Interviewer: What is the target?

Designer: It is a PrcB C-terminal domain-containing protein from Gammaproteobacteria, or possibly one domain of it. The site is a patch of strands and neighbouring loops, with hydrophobic side chains flanked by charged ones. All the structures and binding effects we discuss come from computation, with none measured.

Interviewer: The target sequence is: MLGKSSGAFIRAAASLCLLLSAAGCGLMKTVPEPEDVRISEVRRSIHCGTEQRHAALSYFPTPEDWLGWQADRGLQIVSADKLPDGPLLLLEMGQRRTGGYFIEPKPDATIDRDRVMWLAGEWTRPGKDRMVTQMLTSPCVLLSIPPRDYRGFRIIDQNEELRSSLDLS

The starting design, a 67-residue minibinder, is: QQQQQFAEMIKSLFSGSVPYWLRTRIRKKYRKLKKNPGNMSKEELKKEEKQLEALLRLAKREEEEQQ

Computed backbone of the complex, before any changes:
């Protein structure tokens, strides 16, 4: 019966555990575990104000950062009263010559050990025989993401191809 | 021959500093190709191989950026 100790032994054992825990805690702070998280769509638009054709990721630590960004592009994609609290991530497809393009992000993402969030989504183009509007579009999706100390983001499409990558300083 | 190249690339993956998400996804794709090749059409097999190739290229890129 190993655990039958009086109060003095229990306190001594607790002190030893605290010393070991302190050393272990320091080591664990340098190697976070991967975390699967839920993400949610706030709003999507086909007029996100870019003439670039490549995909892009933009990170907004606060809703106020998004509002500033949106205003700087002359956009009104989502108003302040409809924004959730916490950080936001914008996925942009880039400019397209027609309608019928959109991004469909998966609602699950993974924050890896290096504090990079990995997202997946489907990058859809119109079918060859589908009628589409003949106007320029720039599809995007604004996401609500959990507050974490992010180092960056990666977005992978349905073909396992990297669409965009963002590293934060 | 393609399977041999994948096996060699994947061996280096376990010895490198590839992100955990990528490593896990590559392992799943490779297991699918090794375990059930007869359960896939030629078109599905080609698609799975292309997707594994894309992930392996990304893993190499991520590894180089950490250098």
């Amino acid at each position: 019966m190993l655990g039958k100790s009086s109060g003095a032994f229990i306190r001594a054992a607790a002190s030893l555990c605290l010393l070991l825990s302190a050393a272990g805690c320091g080591l664990m702070k340098t190697v976070p575990e991967p975390e699967d998280v839920r993400i949610s769509e706030v709003r999507r638009s086909i007029h996100c104000g870019t003439e670039q054709r490549h995909a892009a990721l933009s990170y907004f630590p606060t809703p106020e950062d998004w509002l500033g960004w949106q205003a700087d592009r002359g956009l009104q994609i989502v108003s302040a009263d409809k924004l959730p609290d916490g950080p936001l991530l914008l996925l942009e497809m880039g400019q397209r010559r027609t309608g019928g393009y959109f991004i469909e992000p998966k609602p699950d993402a993974t924050i890896d050990r290096d504090r990079v969030m990995w997202l997946a989504g489907e990058w859809t183009r119109p079918g060859k025989d589908r009628m589409v509007t003949q106007m320029l579009t720039s599809p995007c999706v604004l996401l609500s993401i959990p507050p974490r100390d992010y180092r960056g983001f990666r977005i992978i499409d349905q073909n396992e191809e990297l669409r965009s990558s963002l590293d934060l300083s | 021959q393609q399977q041999q190249q994948f096996a060699e690339m994947i061996k280096s993956l376990f010895s490198g500093s590839v992100p955990y998400w990528l490593r896990t996804r590559i392992r799943k794709k490779y297991r699918k190709l090794k375990k059930n090749p007869g359960n896939m059409s030629k078109e599905e097999l080609k698609k799975e191989e292309k997707q594994l190739e894309a992930l392996l290229r990304l893993a190499k890129r991520e590894e180089e950026e950490q250098q």

How do they meet?

Designer: Through the binder's second and third helices and the loop before the second. Its Pro19, Trp21, Leu22, Leu58 and Glu62 gather around target Trp118, while its Arg25 and Lys29 pair with target Glu160. Each design is compared with the parent, the best so far, and mutations always refer to the binder.

Interviewer: Evaluate the effect of Tyr20Pro + Trp21Met + Glu63Gln on affinity.

Designer: Predicted affinity increases, and this becomes the parent. Tyr20 touched target Pro34 and Arg113, and both it and Trp21 hydrogen-bonded to target Asp112 through the backbone. Pro20 instead rests against Pro34 and Asp112. Met21 keeps target Trp118 and Ile156, trading Thr110 for Leu119, while Gln63 stays off the interface. Binder Arg25 also shifts its packing from target Glu160 to Ile156. Proline may suit the start of the helix, and flexible methionine may fit the strands better, but neither is tested alone.

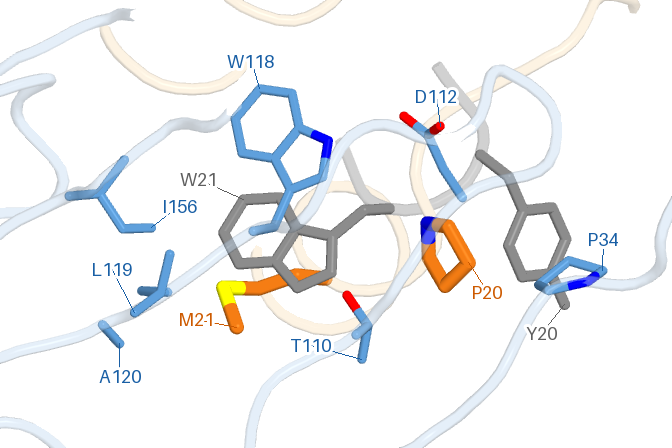
Trp21Met and Tyr20Pro, with old side chains gray, new ones orange, and target residues including Pro34, Asp112 and Trp118 blue. In every panel, a dashed line is a polar contact in that particular model; the discussion ignores those that don't recur across predictions.

Interviewer: Does Lys29His reduce affinity?

Designer: No, it is predicted to raise it, so His29 is carried forward. In the parent, Lys29 on the second helix only lies against target Glu160. Histidine keeps that contact and adds a hydrogen bond, although binder Gln51 loses one to target Asn159. A shorter, stiffer donor probably holds the carboxylate more precisely.

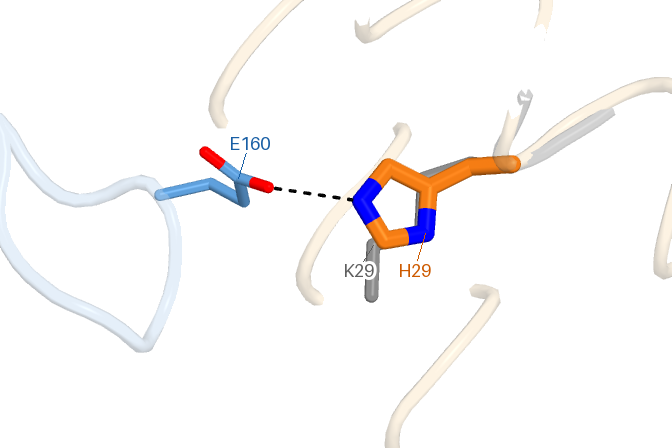
Lys29His beside target Glu160.

Interviewer: Choose one label for Arg25Asn + Gln51Tyr + Glu62Gln: beneficial, detrimental or neutral.

Designer: Strongly detrimental in the prediction, with no reliable binding arrangement. Binder Arg25 and Glu62 form salt bridges with target Glu160 and Arg154, which neutral amides cannot do. Tyrosine also adds bulk where Gln51 meets the target loop at Asn159 and Glu160. Any of these could contribute.

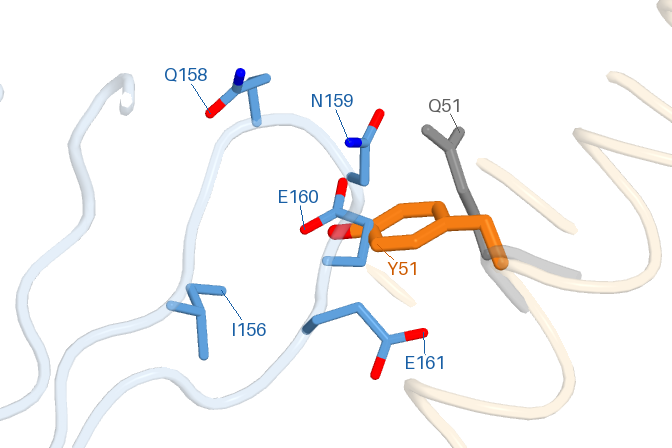
Gln51Tyr laid onto the parent's pose, near target Gln158, Asn159 and Glu160.

Interviewer: Tell me whether Phe6Asn + Thr24Arg + Leu58Thr gains or loses affinity.

Designer: Neither; predicted affinity is about the same, and the parent stays. Position 6 makes no lasting target contact either way. Arg24 adds a salt bridge to target Asp36, which threonine lacked. On the third helix, the smaller Thr58 keeps target Trp118 but loses Leu162. Gain and loss may cancel, or both may be minor.

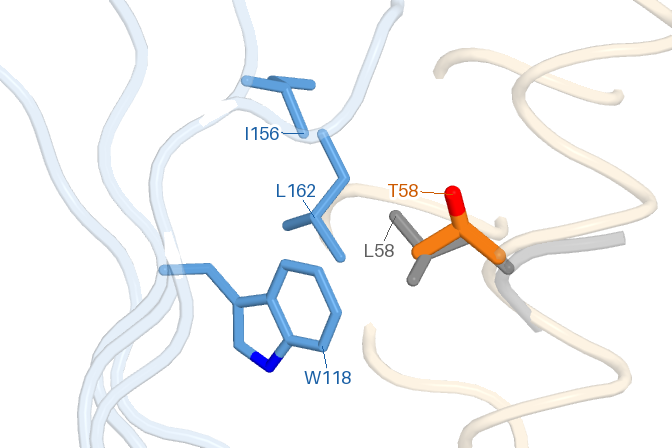
Leu58Thr with target Trp118, Ile156 and Leu162.

Interviewer: How would Leu58Phe change the interaction?

Designer: It is expected to weaken it greatly, leaving the binder without a dependable placement. Leucine sits against target Trp118 and Leu162. Phenylalanine is hydrophobic too, so the likely difficulty is fitting its broad, rigid ring there.

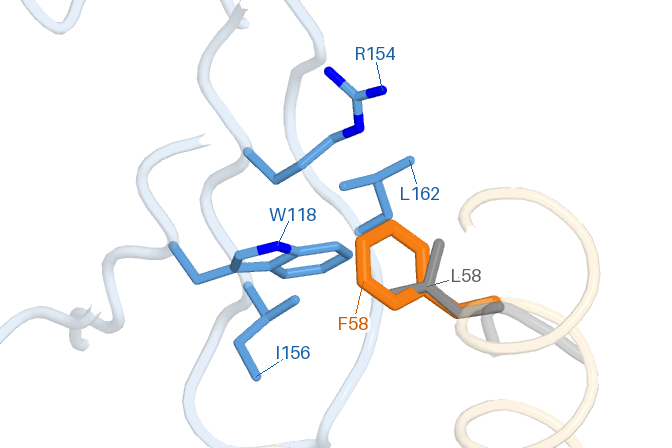
Leu58Phe laid onto the parent's pose, among target Trp118, Ile156 and Leu162.

Interviewer: Evaluate Ser17Asn + Lys47Met + Glu62Asp.

Designer: Computed affinity falls sharply, and the complex becomes uncertain. Binder Ser17 and Lys47 only graze target Arg113 and Asn159. Glu62 does more, lying against target Trp118 and pairing with Arg154. Aspartate keeps the charge but may be too short for both jobs, though this design doesn't isolate it.

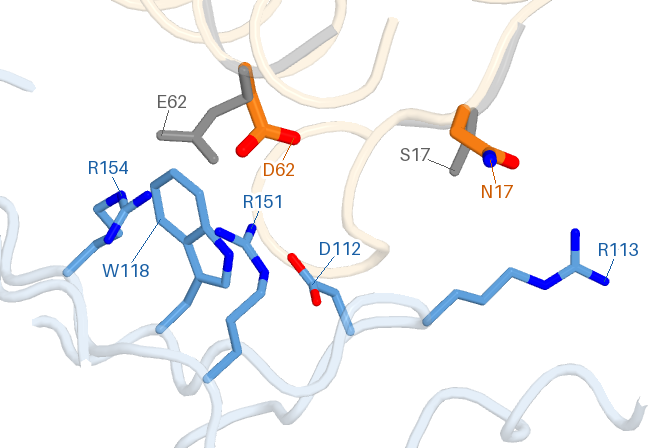
Glu62Asp and Ser17Asn laid onto the parent's pose, near target Arg113, Trp118 and Arg154.

Interviewer: Does Leu58His lower affinity?

Designer: Yes, by a wide margin in the prediction, and no convincing complex forms. Histidine puts a polar ring where leucine meets target Trp118 and Leu162. Since the design with threonine holds up, shape seems a better explanation than polarity alone.

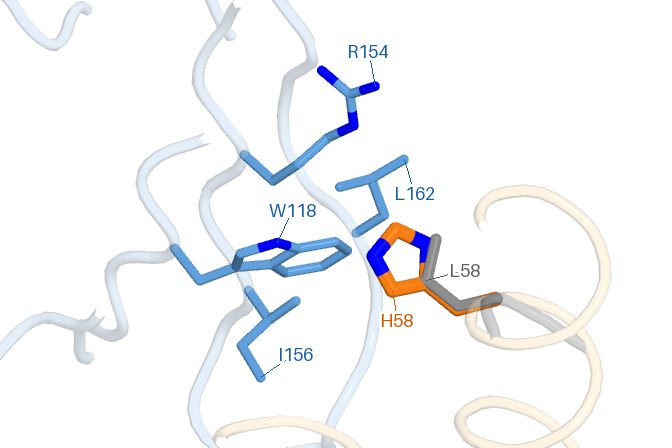
Leu58His laid onto the parent's pose, facing target Trp118 and Leu162.

Interviewer: Which label fits Pro19Arg + Pro20Tyr + Arg61Asn?

Designer: Detrimental, with a large predicted loss and no trustworthy pose. Binder Pro19 touches target Trp118, and Pro20 touches Pro34 and Asp112. Replacing both may loosen the entry into the second helix. Removing Arg61 should ease repulsion from target Arg154, but any such benefit doesn't rescue the design.

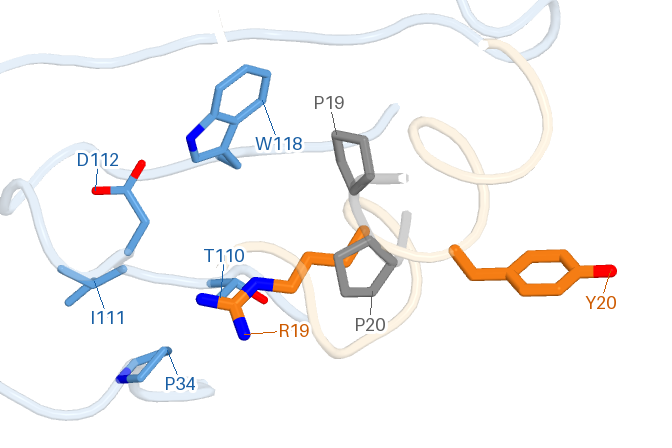
Pro20Tyr and Pro19Arg near target Pro34, Asp112 and Trp118.

Interviewer: Does Pro19Leu + Met21Tyr + Leu22Met gain or lose affinity?

Designer: It loses much of its predicted affinity, and its position is unresolved. All three original residues touch target Trp118, and Met21 also reaches Leu119, Ala120 and Ile156. The replacements remain largely hydrophobic, which suggests this cluster needs particular shapes as well.

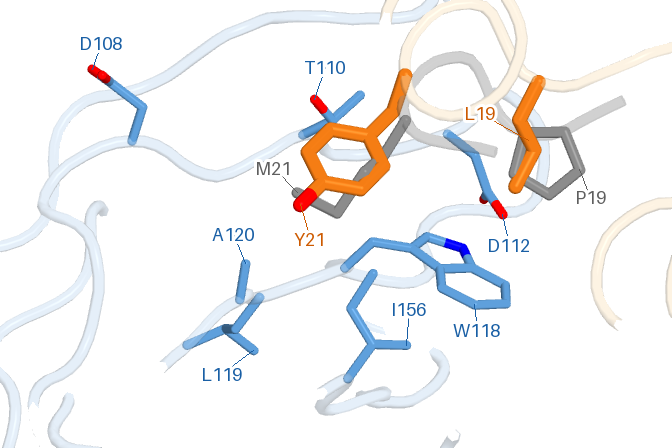
Met21Tyr and Pro19Leu around target Trp118, Leu119 and Ile156.

Interviewer: What would Met21Glu + Lys46Glu + Leu58Asn do to the interaction?

Designer: It would weaken it severely, by prediction, with no settled docking. Lys46 has no regular target contact, but Met21 and Leu58 both cover target Trp118. Burying a carboxylate and an amide there would probably cost them their water without supplying good partners.

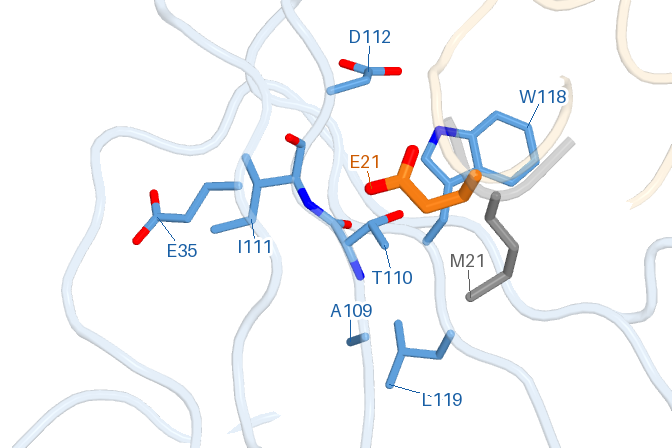
Met21Glu laid onto the parent's pose, near target Thr110, Asp112 and Trp118.

Interviewer: Evaluate the effect of Met21Gly.

Designer: Predicted affinity drops steeply, and the binder has no well-defined seat. Glycine removes the side chain that spans target Trp118, Leu119, Ala120 and Ile156, and it may also destabilize the helix. This single mutation shows that position 21 matters in its own right.

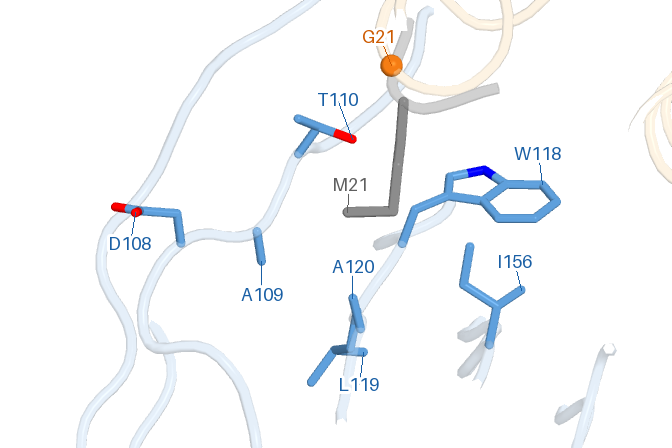
Met21Gly laid onto the parent's pose, opposite target Trp118, Ala120 and Ile156.

Interviewer: Does Arg25Ala + Leu58Phe + Arg61Asn reduce affinity?

Designer: Yes, the predicted loss is large, and the pose is unreliable. Alanine cannot replace Arg25's contact with target Ile156 or its salt bridge to Glu160. But Leu58Phe does comparable harm alone, so we learn little about either arginine.

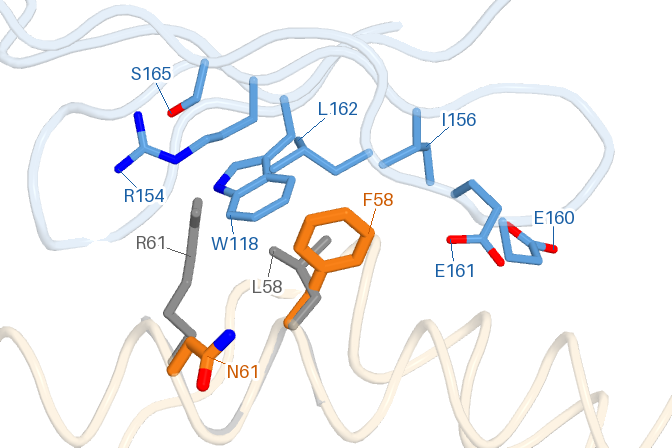
Leu58Phe and Arg61Asn laid onto the parent's pose, near target Trp118, Arg154 and Leu162.

Interviewer: Is Pro20Tyr + Met21Trp + His29Lys beneficial, detrimental or neutral?

Designer: Highly detrimental, as modelled, with no clear binding mode. It restores three starting residues, giving up the fit of Pro20 and Met21 and the hydrogen bond from His29 to target Glu160. The direction agrees with the earlier gains, but the contacts don't explain why something so close to the starting design can't be placed.

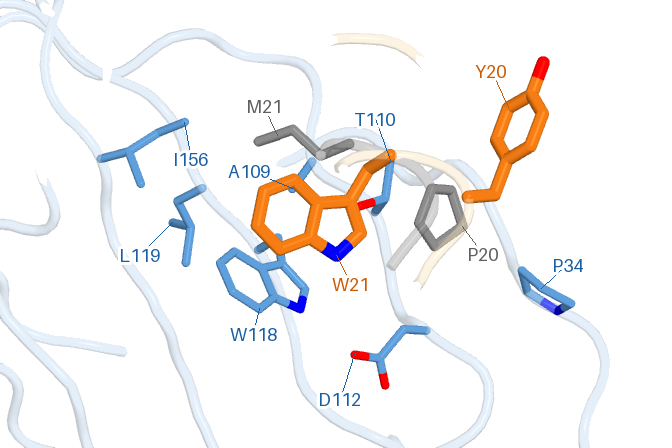
Met21Trp and Pro20Tyr laid onto the parent's pose, near target Pro34, Asp112 and Trp118.

Interviewer: Tell me whether Leu58Tyr gains or loses affinity.

Designer: It loses heavily in the prediction, and no credible arrangement emerges. Like phenylalanine and histidine, tyrosine brings a ring to leucine's place against target Trp118 and Leu162. Their differing polarities point to ring shape as the shared problem.

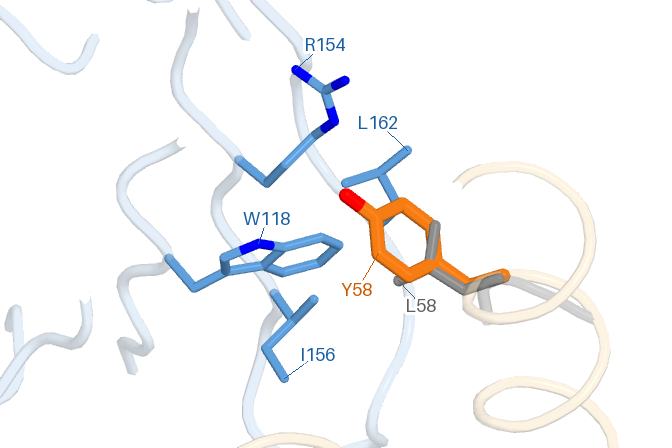
Leu58Tyr laid onto the parent's pose, with target Trp118, Arg154 and Leu162.

Interviewer: How would Met21Asn + Leu55Asn + Glu62Ile affect binding?

Designer: It is predicted to weaken it drastically, leaving the docking in doubt. Asparagine is short and polar, a poor stand-in for Met21 on the target's hydrophobic patch or for Leu55 against target Glu160. Isoleucine cannot keep the salt bridge to target Arg154. Their separate costs are unknown.

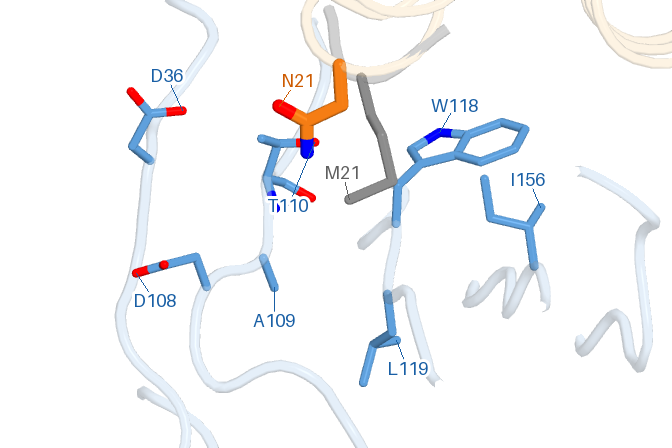
Met21Asn laid onto the parent's pose, near target Trp118, Leu119 and Ile156.

Interviewer: Evaluate Pro20Gln + Arg61Glu + Gln66Met.

Designer: Expected affinity decreases greatly, without a secure pose. Glu61 looks complementary to target Arg154, but the design also gives up Pro20 against target Pro34 and Asp112, and puts a nonpolar methionine where Gln66 touches target Asp114. Those costs may hide a useful charge reversal, or the reversal may not help.

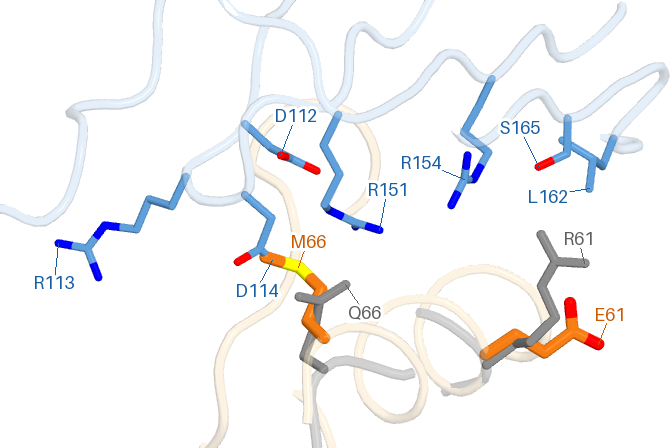
Gln66Met and Arg61Glu laid onto the parent's pose, near target Asp114, Arg151 and Arg154.

Interviewer: Does Gln1Ser + Gln3Leu + Gln66Arg reduce affinity?

Designer: No, predicted affinity rises, and this becomes the parent. Positions 1 and 3 stay clear of the target. Gln66, at the end of the third helix, merely touched target Asp114, whereas Arg66 forms salt bridges with Asp112 and Asp114 and lies against Val116. Binder Glu62 also settles against target Arg154. The new pairing plausibly outweighs Arg66's closeness to target Arg151 and Arg154, though the distant mutations could contribute.

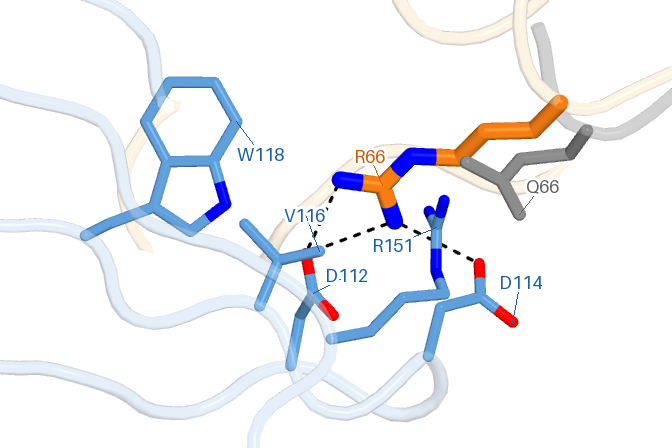
Gln66Arg with target Asp112, Asp114, Val116 and Arg151.

Interviewer: Choose a label for Arg25Gln + Leu55Asn + Glu62Ile.

Designer: Detrimental, and predicted to be severely so, with no firm placement. The salt bridges to target Glu160 and Arg154 are both forfeited, along with leucine's nonpolar contact with Glu160. Keeping Met21 and Arg66 apparently cannot make up for that combination.

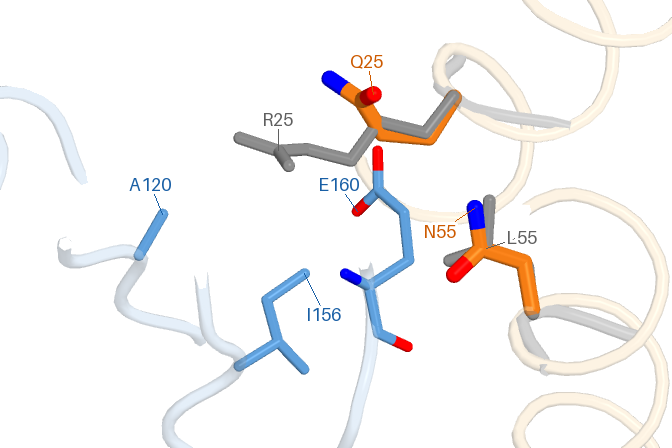
Arg25Gln and Leu55Asn laid onto the parent's pose, near target Ile156 and Glu160.

Interviewer: Does Pro20Lys + Ala54Ser + Leu55Tyr gain or lose affinity?

Designer: It loses a great deal of predicted affinity, although it still docks. Lys20 keeps target Pro34 but loses Asp112, and Ser54 drops alanine's faint contact with target Glu160 and Glu161. Tyr55 keeps leucine's contact with Glu160 and adds a hydrogen bond. However, binder Met21 comes away from target Leu119 and Ile156, and Arg25 from Ile156. The lost hydrophobic packing probably costs more than the new bond gives.

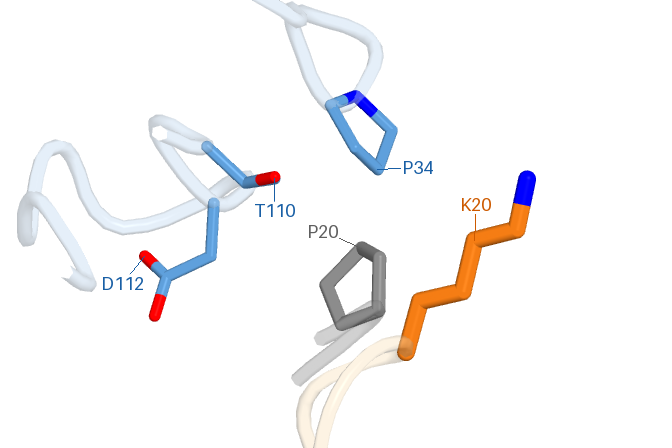
Pro20Lys near target Pro34, Thr110 and Asp112.

Interviewer: Which design is best overall?

Designer: The one carrying Gln1Ser + Gln3Leu + Tyr20Pro + Trp21Met + Lys29His + Glu63Gln + Gln66Arg. It is predicted to bind far better than the start, with a confidently modelled interface.

Its sequence is: SQLQQFAEMIKSLFSGSVPPMLRTRIRKHYRKLKKNPGNMSKEELKKEEKQLEALLRLAKREQEERQ

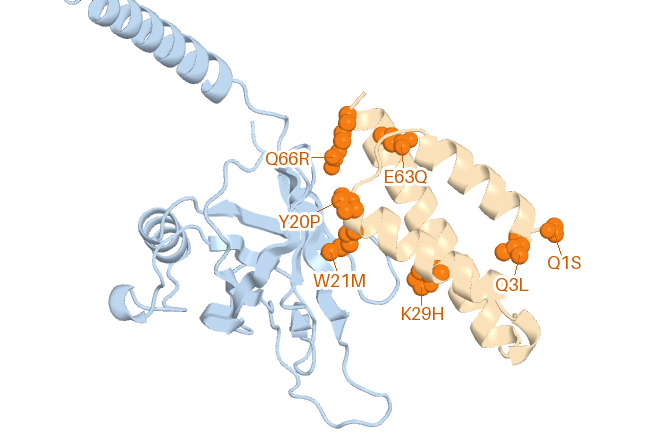
The final complex, with the target pale blue, the binder pale orange and side chains that differ from the start as orange spheres.

Interviewer: What does this target want from a binder?

Designer: The predictions favor a close hydrophobic fit around target Trp118, supplied by binder Pro19, Met21, Leu22 and Leu58, with Pro20 alongside at target Pro34. The firmest evidence is for keeping a side chain like methionine at 21 and a compact, nonaromatic one at 58.

Around that core, they favor matched polar partners. Binder Arg25 and the hydrogen-bonding His29 face target Glu160, supported by Gln51 and Leu55. Binder Glu62 reaches target Arg154, and Arg66 reaches Asp112 and Asp114. Of these, only His29 is tested alone.

They argue against rings at 58 and glycine at 21. Less certainly, they also disfavor polar residues at 21, replacing the prolines, shortening or neutralizing the salt-bridging side chains, and gaining a hydrogen bond at the expense of the core's packing.